Mutating a nanobody against RNA polymerase subunit Rpo3

The nanobody covers a patch of helix, strand and loop on Rpo3, a subunit of DNA-directed RNA polymerase from Candidatus Pacearchaeota. The helical part offers an arginine and a leucine, the strands a tryptophan and a tyrosine, and the loops a threonine among prolines and other aliphatic and aromatic side chains. Every structure and binding outcome described here is a computational prediction, not a measurement.

Target sequence: MEIIEKTPENFIFRMEANYSLANAIRRSVDEVPVLAVDEVEIYKNDSALYDEFLAHRIGLVPLKTEKKMNNKTAVDLKLTKKGPCWVYSGDFKGSPKLVYDTIPLTLLEEGQEIELVATAKLGKGINHAKHSPGFIYYKDLFEVKSSKPEVEKIIKESKGLIKPEKRGSSWICDLRETEVDEITKLDKEAIKNSGEIIVFVESWGQIDAKDILIGAILALGENLTEFENAVK

Starting nanobody: QVQLVESGGGLVQAGDSLRLSCAASGRTSSIFGMGWFRQAPGKERERVASILLEGGPTDYADSVKGRFTISRDNAKRTLYLQMNTLKPEDTAVYYCAAITNSLRMYWGQGTQVTVSS

Predicted starting complex, target first:
Amino acid sequence: MEIIEKTPENFIFRMEANYSLANAIRRSVDEVPVLAVDEVEIYKNDSALYDEFLAHRIGLVPLKTEKKMNNKTAVDLKLTKKGPCWVYSGDFKGSPKLVYDTIPLTLLEEGQEIELVATAKLGKGINHAKHSPGFIYYKDLFEVKSSKPEVEKIIKESKGLIKPEKRGSSWICDLRETEVDEITKLDKEAIKNSGEIIVFVESWGQIDAKDILIGAILALGENLTEFENAVK
Amino acid sequence: QVQLVESGGGLVQAGDSLRLSCAASGRTSSIFGMGWFRQAPGKERERVASILLEGGPTDYADSVKGRFTISRDNAKRTLYLQMNTLKPEDTAVYYCAAITNSLRMYWGQGTQVTVSS
């Protein structure tokens, strides 16, 4: 496993192709527990959005999930505002950290008020999308071998995540579909699978991308000590 | 899924203007708001400007009010940021962002804007 990018939002790495394992991990992402609003108690809502729609929108606001949280965690967020103003996710007060404080919730005109309490709990994306932490996908790395100089030009000008790698008489490349098509038109037999894939783990922000991968692997019930050591 | 691609960044002099573009593709019908964010070296990412899709309310950071204008061409699914009277402190990577009605944020890869004195 070779790490290409490691940020809170994106964990990108290359590995030997194992499509069964990669697909199993990808499907396990929604088994990772994530904090999200469970209930909204509305005391006052003069805004243009009726209570059920406002509560639904609040339920979708992404919240930071902390490692110490468990299935007994229940945390409150309070929202009190008077118009005229837009109401944003950042207007909530409470212990949970927000992923974004700039999400618009509703508009209050002059004289209008909102007062509510949202209660957040852990849950799983398999039960409701508000608990989904992110997603995983992958693509093939290609091996390209051609005697045609036009092919080598396309390779050297490619805009993949890795610099094209010369391997004997071949190139190992991250190619876009358009580049694959262009090369195939020039030399039908130039491209084959390299035996490697690039894996992308993208976070919605509630959990760091690497922790999504670890959580998905644990949910799959496999001991992937190699993966855990590489993400440290 | 929504994909965002920024363009129009570059190196300019203080006082110059620059126009950023962001092309949105994929499931764009679910987008209800878009915005521009920026991140200078060593600083946190900050909101610059935002707009709701229906030509509705815009909002701007205090540091750019009166100088920057956000707009959207719904037919082209393109977001714009017109940046006038640029200052060295505007130097940053500028990111396009979109928010869907499921409150998921999508981000572009960013475009560098450098303002020299």

Residues are numbered sequentially along each chain, not by an antibody scheme. At the start, CDR1 and CDR2 face target Trp86, Tyr88 and Pro104, while CDR3 reaches from target Arg57 and Leu60 to Tyr100 and Trp204. Each step mutates the template, meaning the best design so far, and is compared with it.

Step 1 combines L52Y in CDR2 with R104Y in CDR3, and the pair is predicted to be very damaging. In the template, binder Leu52 rests on target Trp86 and Pro104, while binder Arg104 lies against target Trp204 and hydrogen bonds to the backbone of target Ala129 and Ser132. The variant cannot be placed reliably on the target, and either tyrosine could be responsible.

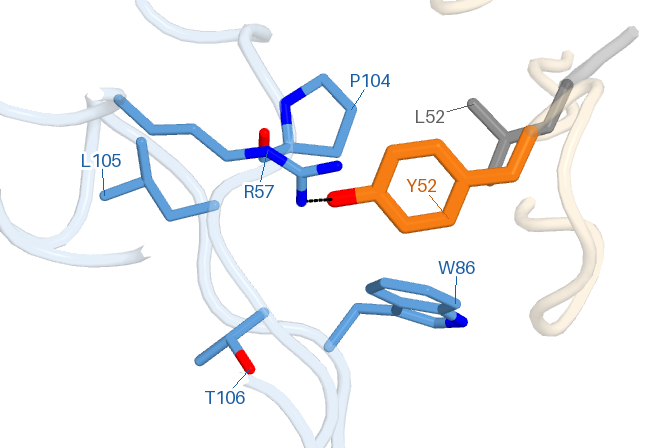
L52Y near target Arg57, Trp86 and Pro104, with the old side chain in gray, the new one in orange and target residues in blue. Each close-up shows one of several predicted models, with close polar atoms joined by dashes; the description keeps to bonds found in a majority of the models.

Step 2 makes R104K alone and gives a far poorer predicted binder, with no dependable binding geometry. Lysine keeps the positive charge but lacks the flat guanidinium group, which may suit the ring of target Trp204 and the nearby backbone. Charge alone seems insufficient here.

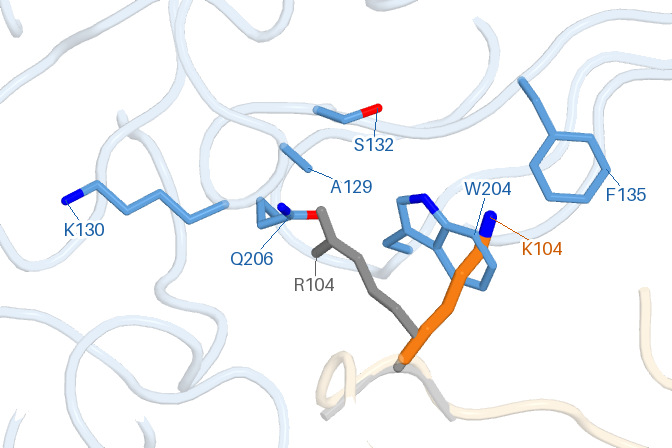
R104K, laid onto the template's pose, near target Ala129, Ser132 and Trp204.

Step 3, D59Y in CDR2, is expected to hurt badly. Binder Asp59 hydrogen bonds to target Tyr88, and with tyrosine in its place the nanobody finds no convincing position. A bulky ring probably cannot stand in for the short carboxylate as a partner for that residue.

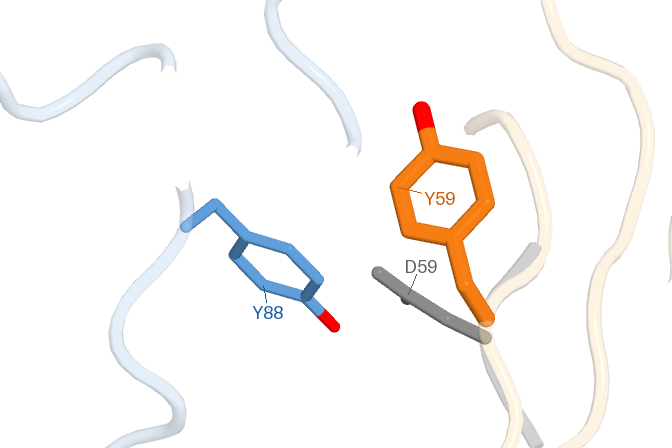
D59Y beside target Tyr88, superimposed on the template's pose.

Step 4 introduces R104F, which is predicted to diminish binding sharply. Phenylalanine could in principle stack on target Trp204, but it has none of arginine's polar groups, and the modelled complex is uncertain. An aromatic ring alone appears no more sufficient than a charge.

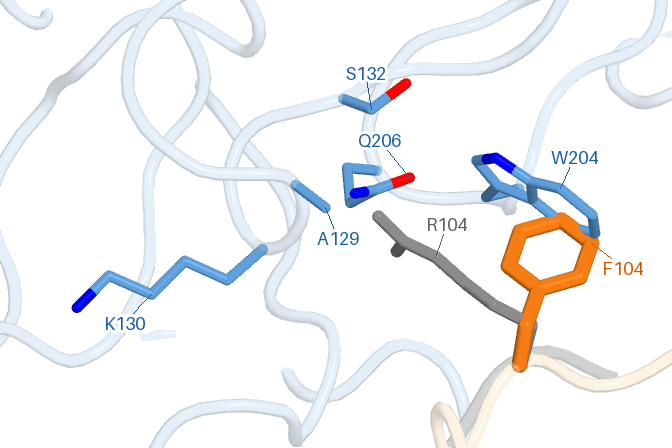
R104F, overlaid on the template's pose, with target Ala129, Ser132 and Trp204.

Step 5 pairs S102Y and L103I in CDR3, and the result is a much poorer predicted binder. Binder Ser102 only grazes target Leu60, whereas binder Leu103 nestles among target Arg57, Leu60, Val61 and Ile103. The variant yields no trustworthy arrangement. Isoleucine's branch near the backbone may fit this hollow badly, or the tyrosine may crowd its edge; the effects cannot be separated.

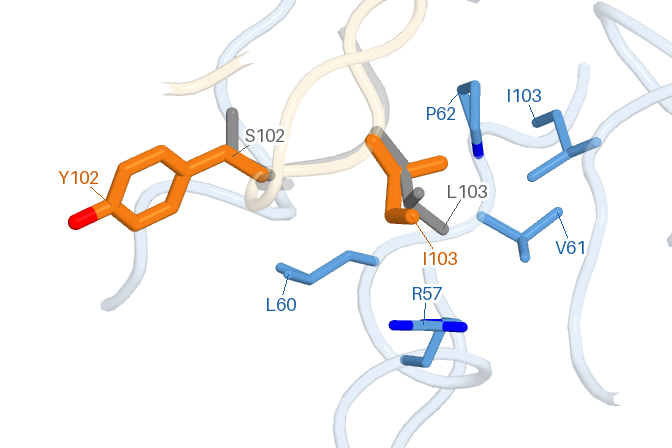
S102Y and L103I among target Arg57, Leu60, Val61 and Ile103.

Step 6, R104H, is predicted to be advantageous and becomes the template. Binder His104 stays against target Trp204 but gives up arginine's hydrogen bonds to the target backbone. Elsewhere, binder Phe32 gains contact with target Arg57 and binder Asp59 with target Trp86, while binder Trp107 loses its hydrogen bond to target Tyr100. Histidine and arginine share a flat, nitrogen-bearing group that lysine, phenylalanine and tyrosine lack, so the site may prefer that combination of shape and polarity.

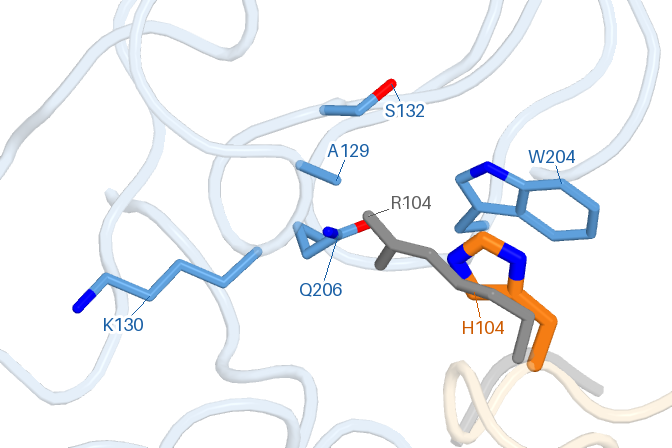
R104H next to target Trp204, Ala129 and Ser132.

Step 7 shortens a CDR2 side chain with L52V and is expected to hurt. Valine touches target Trp86 and Pro104 just as leucine does, so the contacts do not explain the decline. Its shorter reach may make the packing less snug.

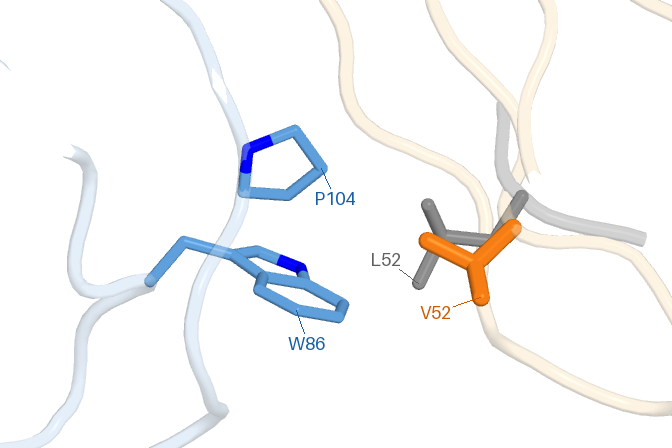
L52V with target Trp86 and Pro104.

Step 8, F32Y in CDR1, is predicted to boost binding and is carried forward with His104. The ring still lies against target Arg57 and Pro104, and the residue now also hydrogen bonds to that arginine and to the proline's backbone. The added hydroxyl seems to find polar partners without sacrificing the existing packing.

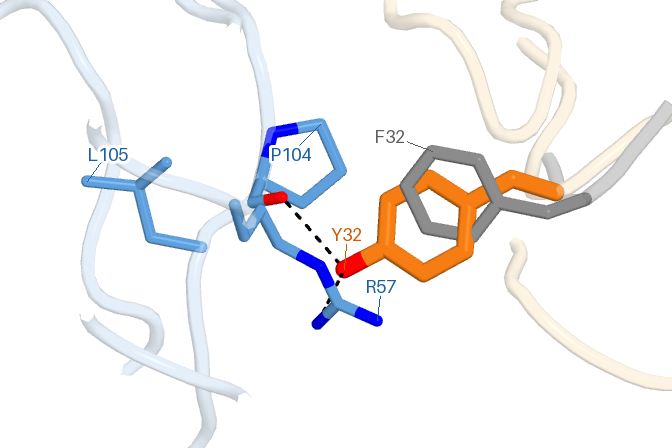
F32Y beside target Arg57, Pro104 and Leu105.

Step 9 makes D59G, a mutation predicted to be severely damaging. In the template, binder Asp59 both touches target Trp86 and hydrogen bonds to target Tyr88. Glycine has no side chain for either role and may also loosen the backbone; the variant has no well-defined placement.

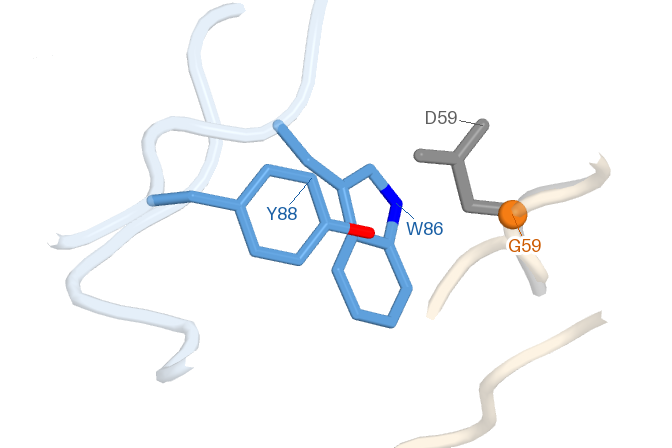
D59G, laid onto the template's pose, near target Trp86 and Tyr88.

Step 10 brings S50D in CDR2 together with L103D in CDR3, and predicted binding is greatly diminished. Binder Ser50 sits against target Trp86, and binder Leu103 fills the largely nonpolar hollow at target Leu60, Val61 and Ile103. No reliable complex emerges. Burying a carboxylate at either site is probably costly, even with target Arg57 nearby, though neither mutation is tested alone.

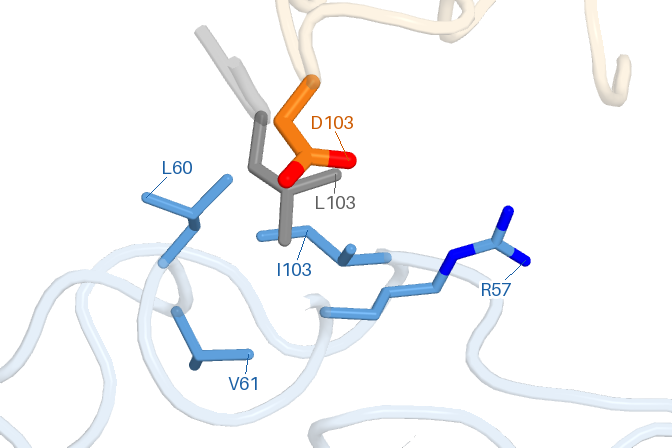
L103D among target Arg57, Leu60, Val61 and Ile103.

Step 11, L52I, gives a far poorer predicted binder. Isoleucine still meets target Trp86 and Pro104, but binder Ser50 loses contact with target Trp86, and binder Pro57 with target Leu107. Isoleucine and valine both branch next to the backbone, which may be awkward here, and the larger isoleucine may displace neighboring parts of CDR2.

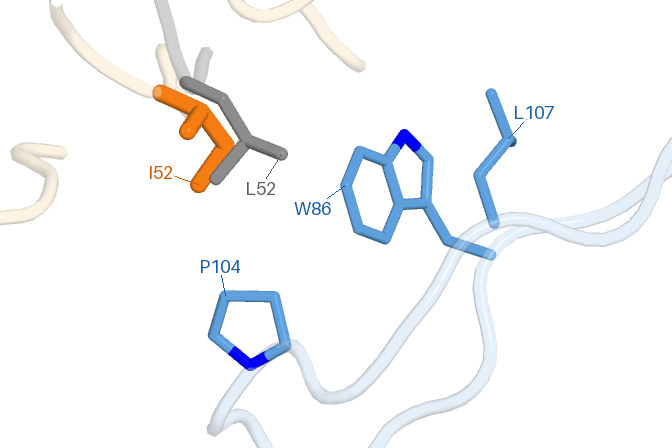
L52I with target Trp86, Pro104 and Leu107.

Step 12 combines S50F in CDR2 with M105Y in CDR3; the pair is expected to help, and both join the template. Where serine reaches only target Trp86, binder Phe50 spans target Trp86, Tyr88 and Pro104, a ring-rich surface suited to an aromatic partner. Binder Tyr105 keeps methionine's contact with target Tyr100 and adds hydrogen bonds to the side chain and backbone of target Thr102.

The surroundings shift too. The backbone of binder Thr58 gains a hydrogen bond to target Trp86, while binder Leu52, Pro57 and Trp107 let go of target Pro104, Leu107 and Tyr100, respectively. Both mutations make plausible contributions, so the gain can be assigned only to the pair.

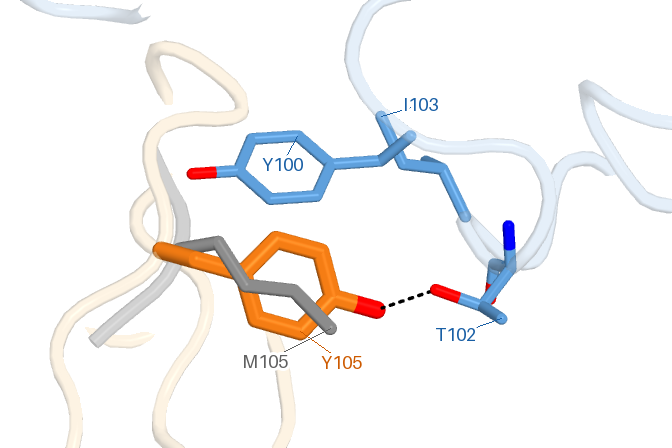
M105Y near target Tyr100, Thr102 and Ile103.

Step 13, Y106M in CDR3, is predicted to be tolerated, with essentially no change, and the template keeps its tyrosine. Methionine leans on target Trp204 as the ring does, suggesting that this contact needs nonpolar bulk more than aromaticity or a hydroxyl.

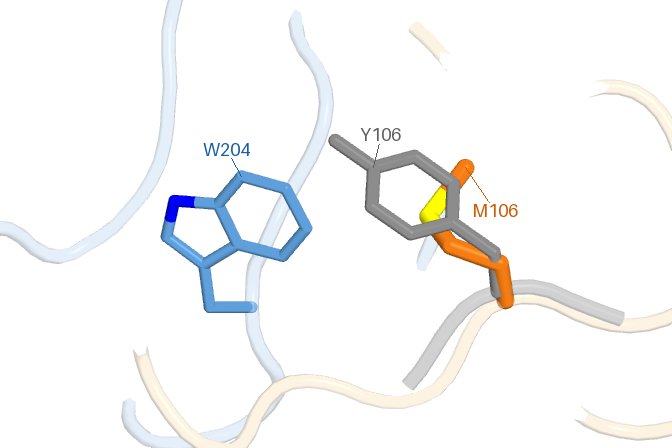
Y106M against target Trp204.

Step 14 places I99P in CDR3 and is expected to hurt greatly. Binder Ile99 touches target Ile103 in the starting design but has no consistent target partner by now, so lost contacts do not explain why the variant's position becomes uncertain. Proline restricts the backbone and removes an amide hydrogen, which may distort the loop.

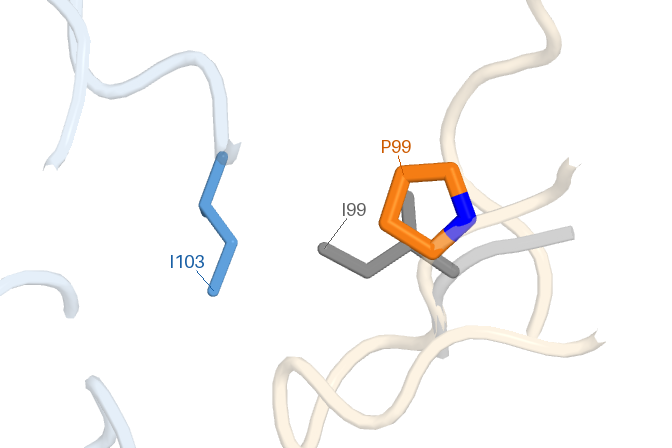
I99P near target Ile103.

Step 15 makes Y32F and L52F, which together are predicted to be highly damaging. Binder Phe32 still touches target Arg57 but loses the tyrosine's hydrogen bonds and its contact with target Pro104. Binder Phe52 reaches that proline as well as target Trp86, and binder Pro57 regains target Leu107. However, binder Thr58 and Tyr105 lose their hydrogen bonds to the side chains of target Trp86 and Thr102. Step 8 suggests that the missing hydroxyl accounts for some of the loss; the share due to L52F is unknown.

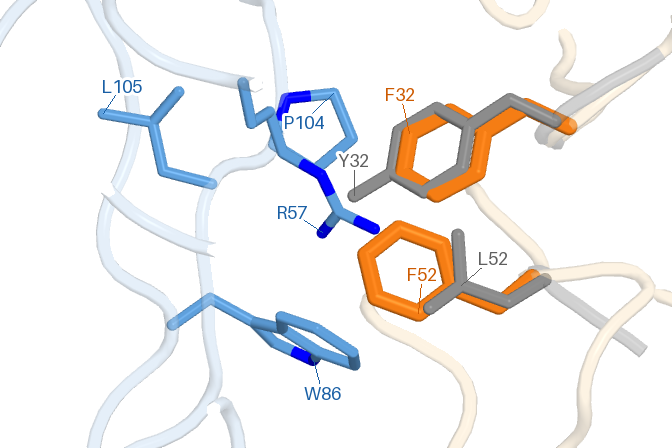
Y32F and L52F with target Arg57, Trp86 and Pro104.

Step 16, F50L with L52R, produces a much poorer predicted binder. Binder Leu50 retains target Pro104 but no longer reaches target Trp86 or Tyr88, while binder Arg52 lies along target Trp86 and Pro104. Binder Pro57 picks up target Leu107, but binder Arg47 leaves target Tyr88 and binder Thr58 loses its backbone hydrogen bond. Reduced cover of the target's rings, a charge against a nonpolar surface, or both could be the cause.

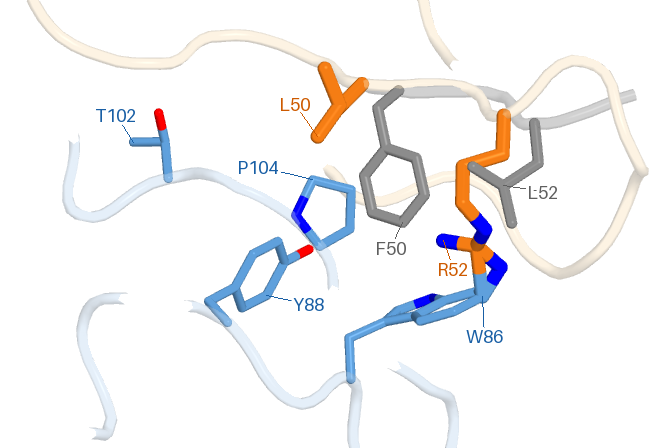
F50L and L52R near target Trp86, Tyr88 and Pro104.

Step 17, Y105W, is predicted to diminish binding. Tryptophan still rests on target Tyr100 and hydrogen bonds to the side chain of target Thr102, but the bond to that threonine's backbone is gone. Tyrosine's hydroxyl can both donate and accept, whereas the indole nitrogen only donates, which may account for the difference.

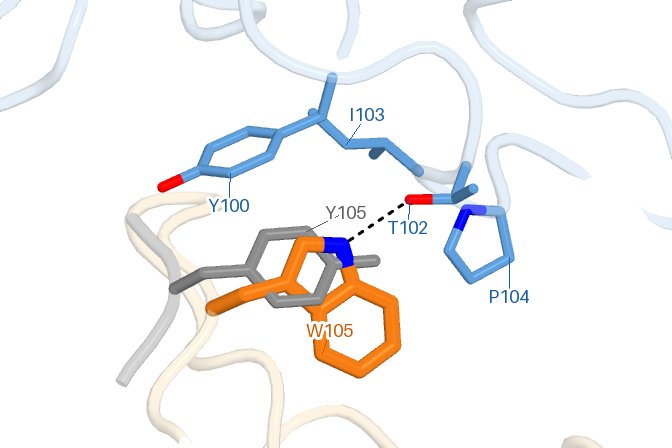
Y105W beside target Tyr100, Thr102 and Ile103.

The best design overall is the template from step 12, carrying F32Y, S50F, R104H and M105Y. It is a far better predicted binder than the starting nanobody, and its interface is modelled with confidence.

Final nanobody: QVQLVESGGGLVQAGDSLRLSCAASGRTSSIYGMGWFRQAPGKERERVAFILLEGGPTDYADSVKGRFTISRDNAKRTLYLQMNTLKPEDTAVYYCAAITNSLHYYWGQGTQVTVSS

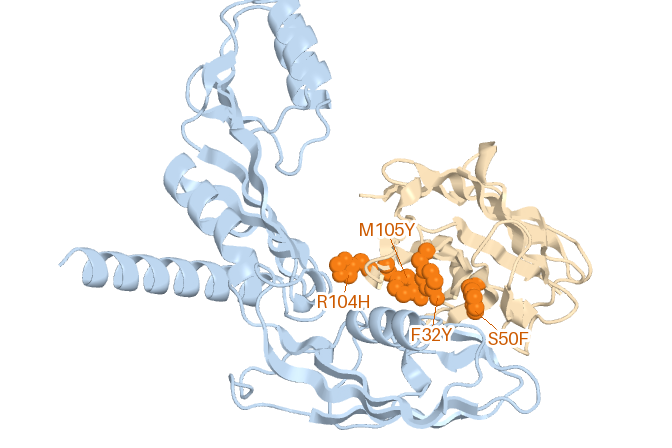
The whole final complex, with the target in pale blue, the binder in pale orange and the side chains that differ from the start as orange spheres.

The predictions favor a binder that covers this target's rings and nonpolar patches while hydrogen bonding at their edges. Over target Trp86, Tyr88 and Pro104, they favor phenylalanine at binder position 50, leucine at 52 and aspartate at 59. Tyrosine suits binder position 32, where it both packs and hydrogen bonds with target Arg57 and Pro104, and position 105, where it bridges target Tyr100 and Thr102. The benefits of introducing Phe50 and Tyr105 into the binder are seen only together.

Elsewhere in CDR3, the predictions favor keeping leucine at 103 for the hollow around target Leu60 and Val61. Against target Trp204, they prefer a flat, polar histidine at binder position 104 and accept either tyrosine or methionine at 106. They argue against valine or isoleucine at binder position 52, glycine or tyrosine at 59, proline at 99, lysine or phenylalanine at 104 and tryptophan at 105. On the weaker evidence of paired mutations, they also disfavor charged side chains at binder positions 50, 52 and 103, and aromatic ones at 52.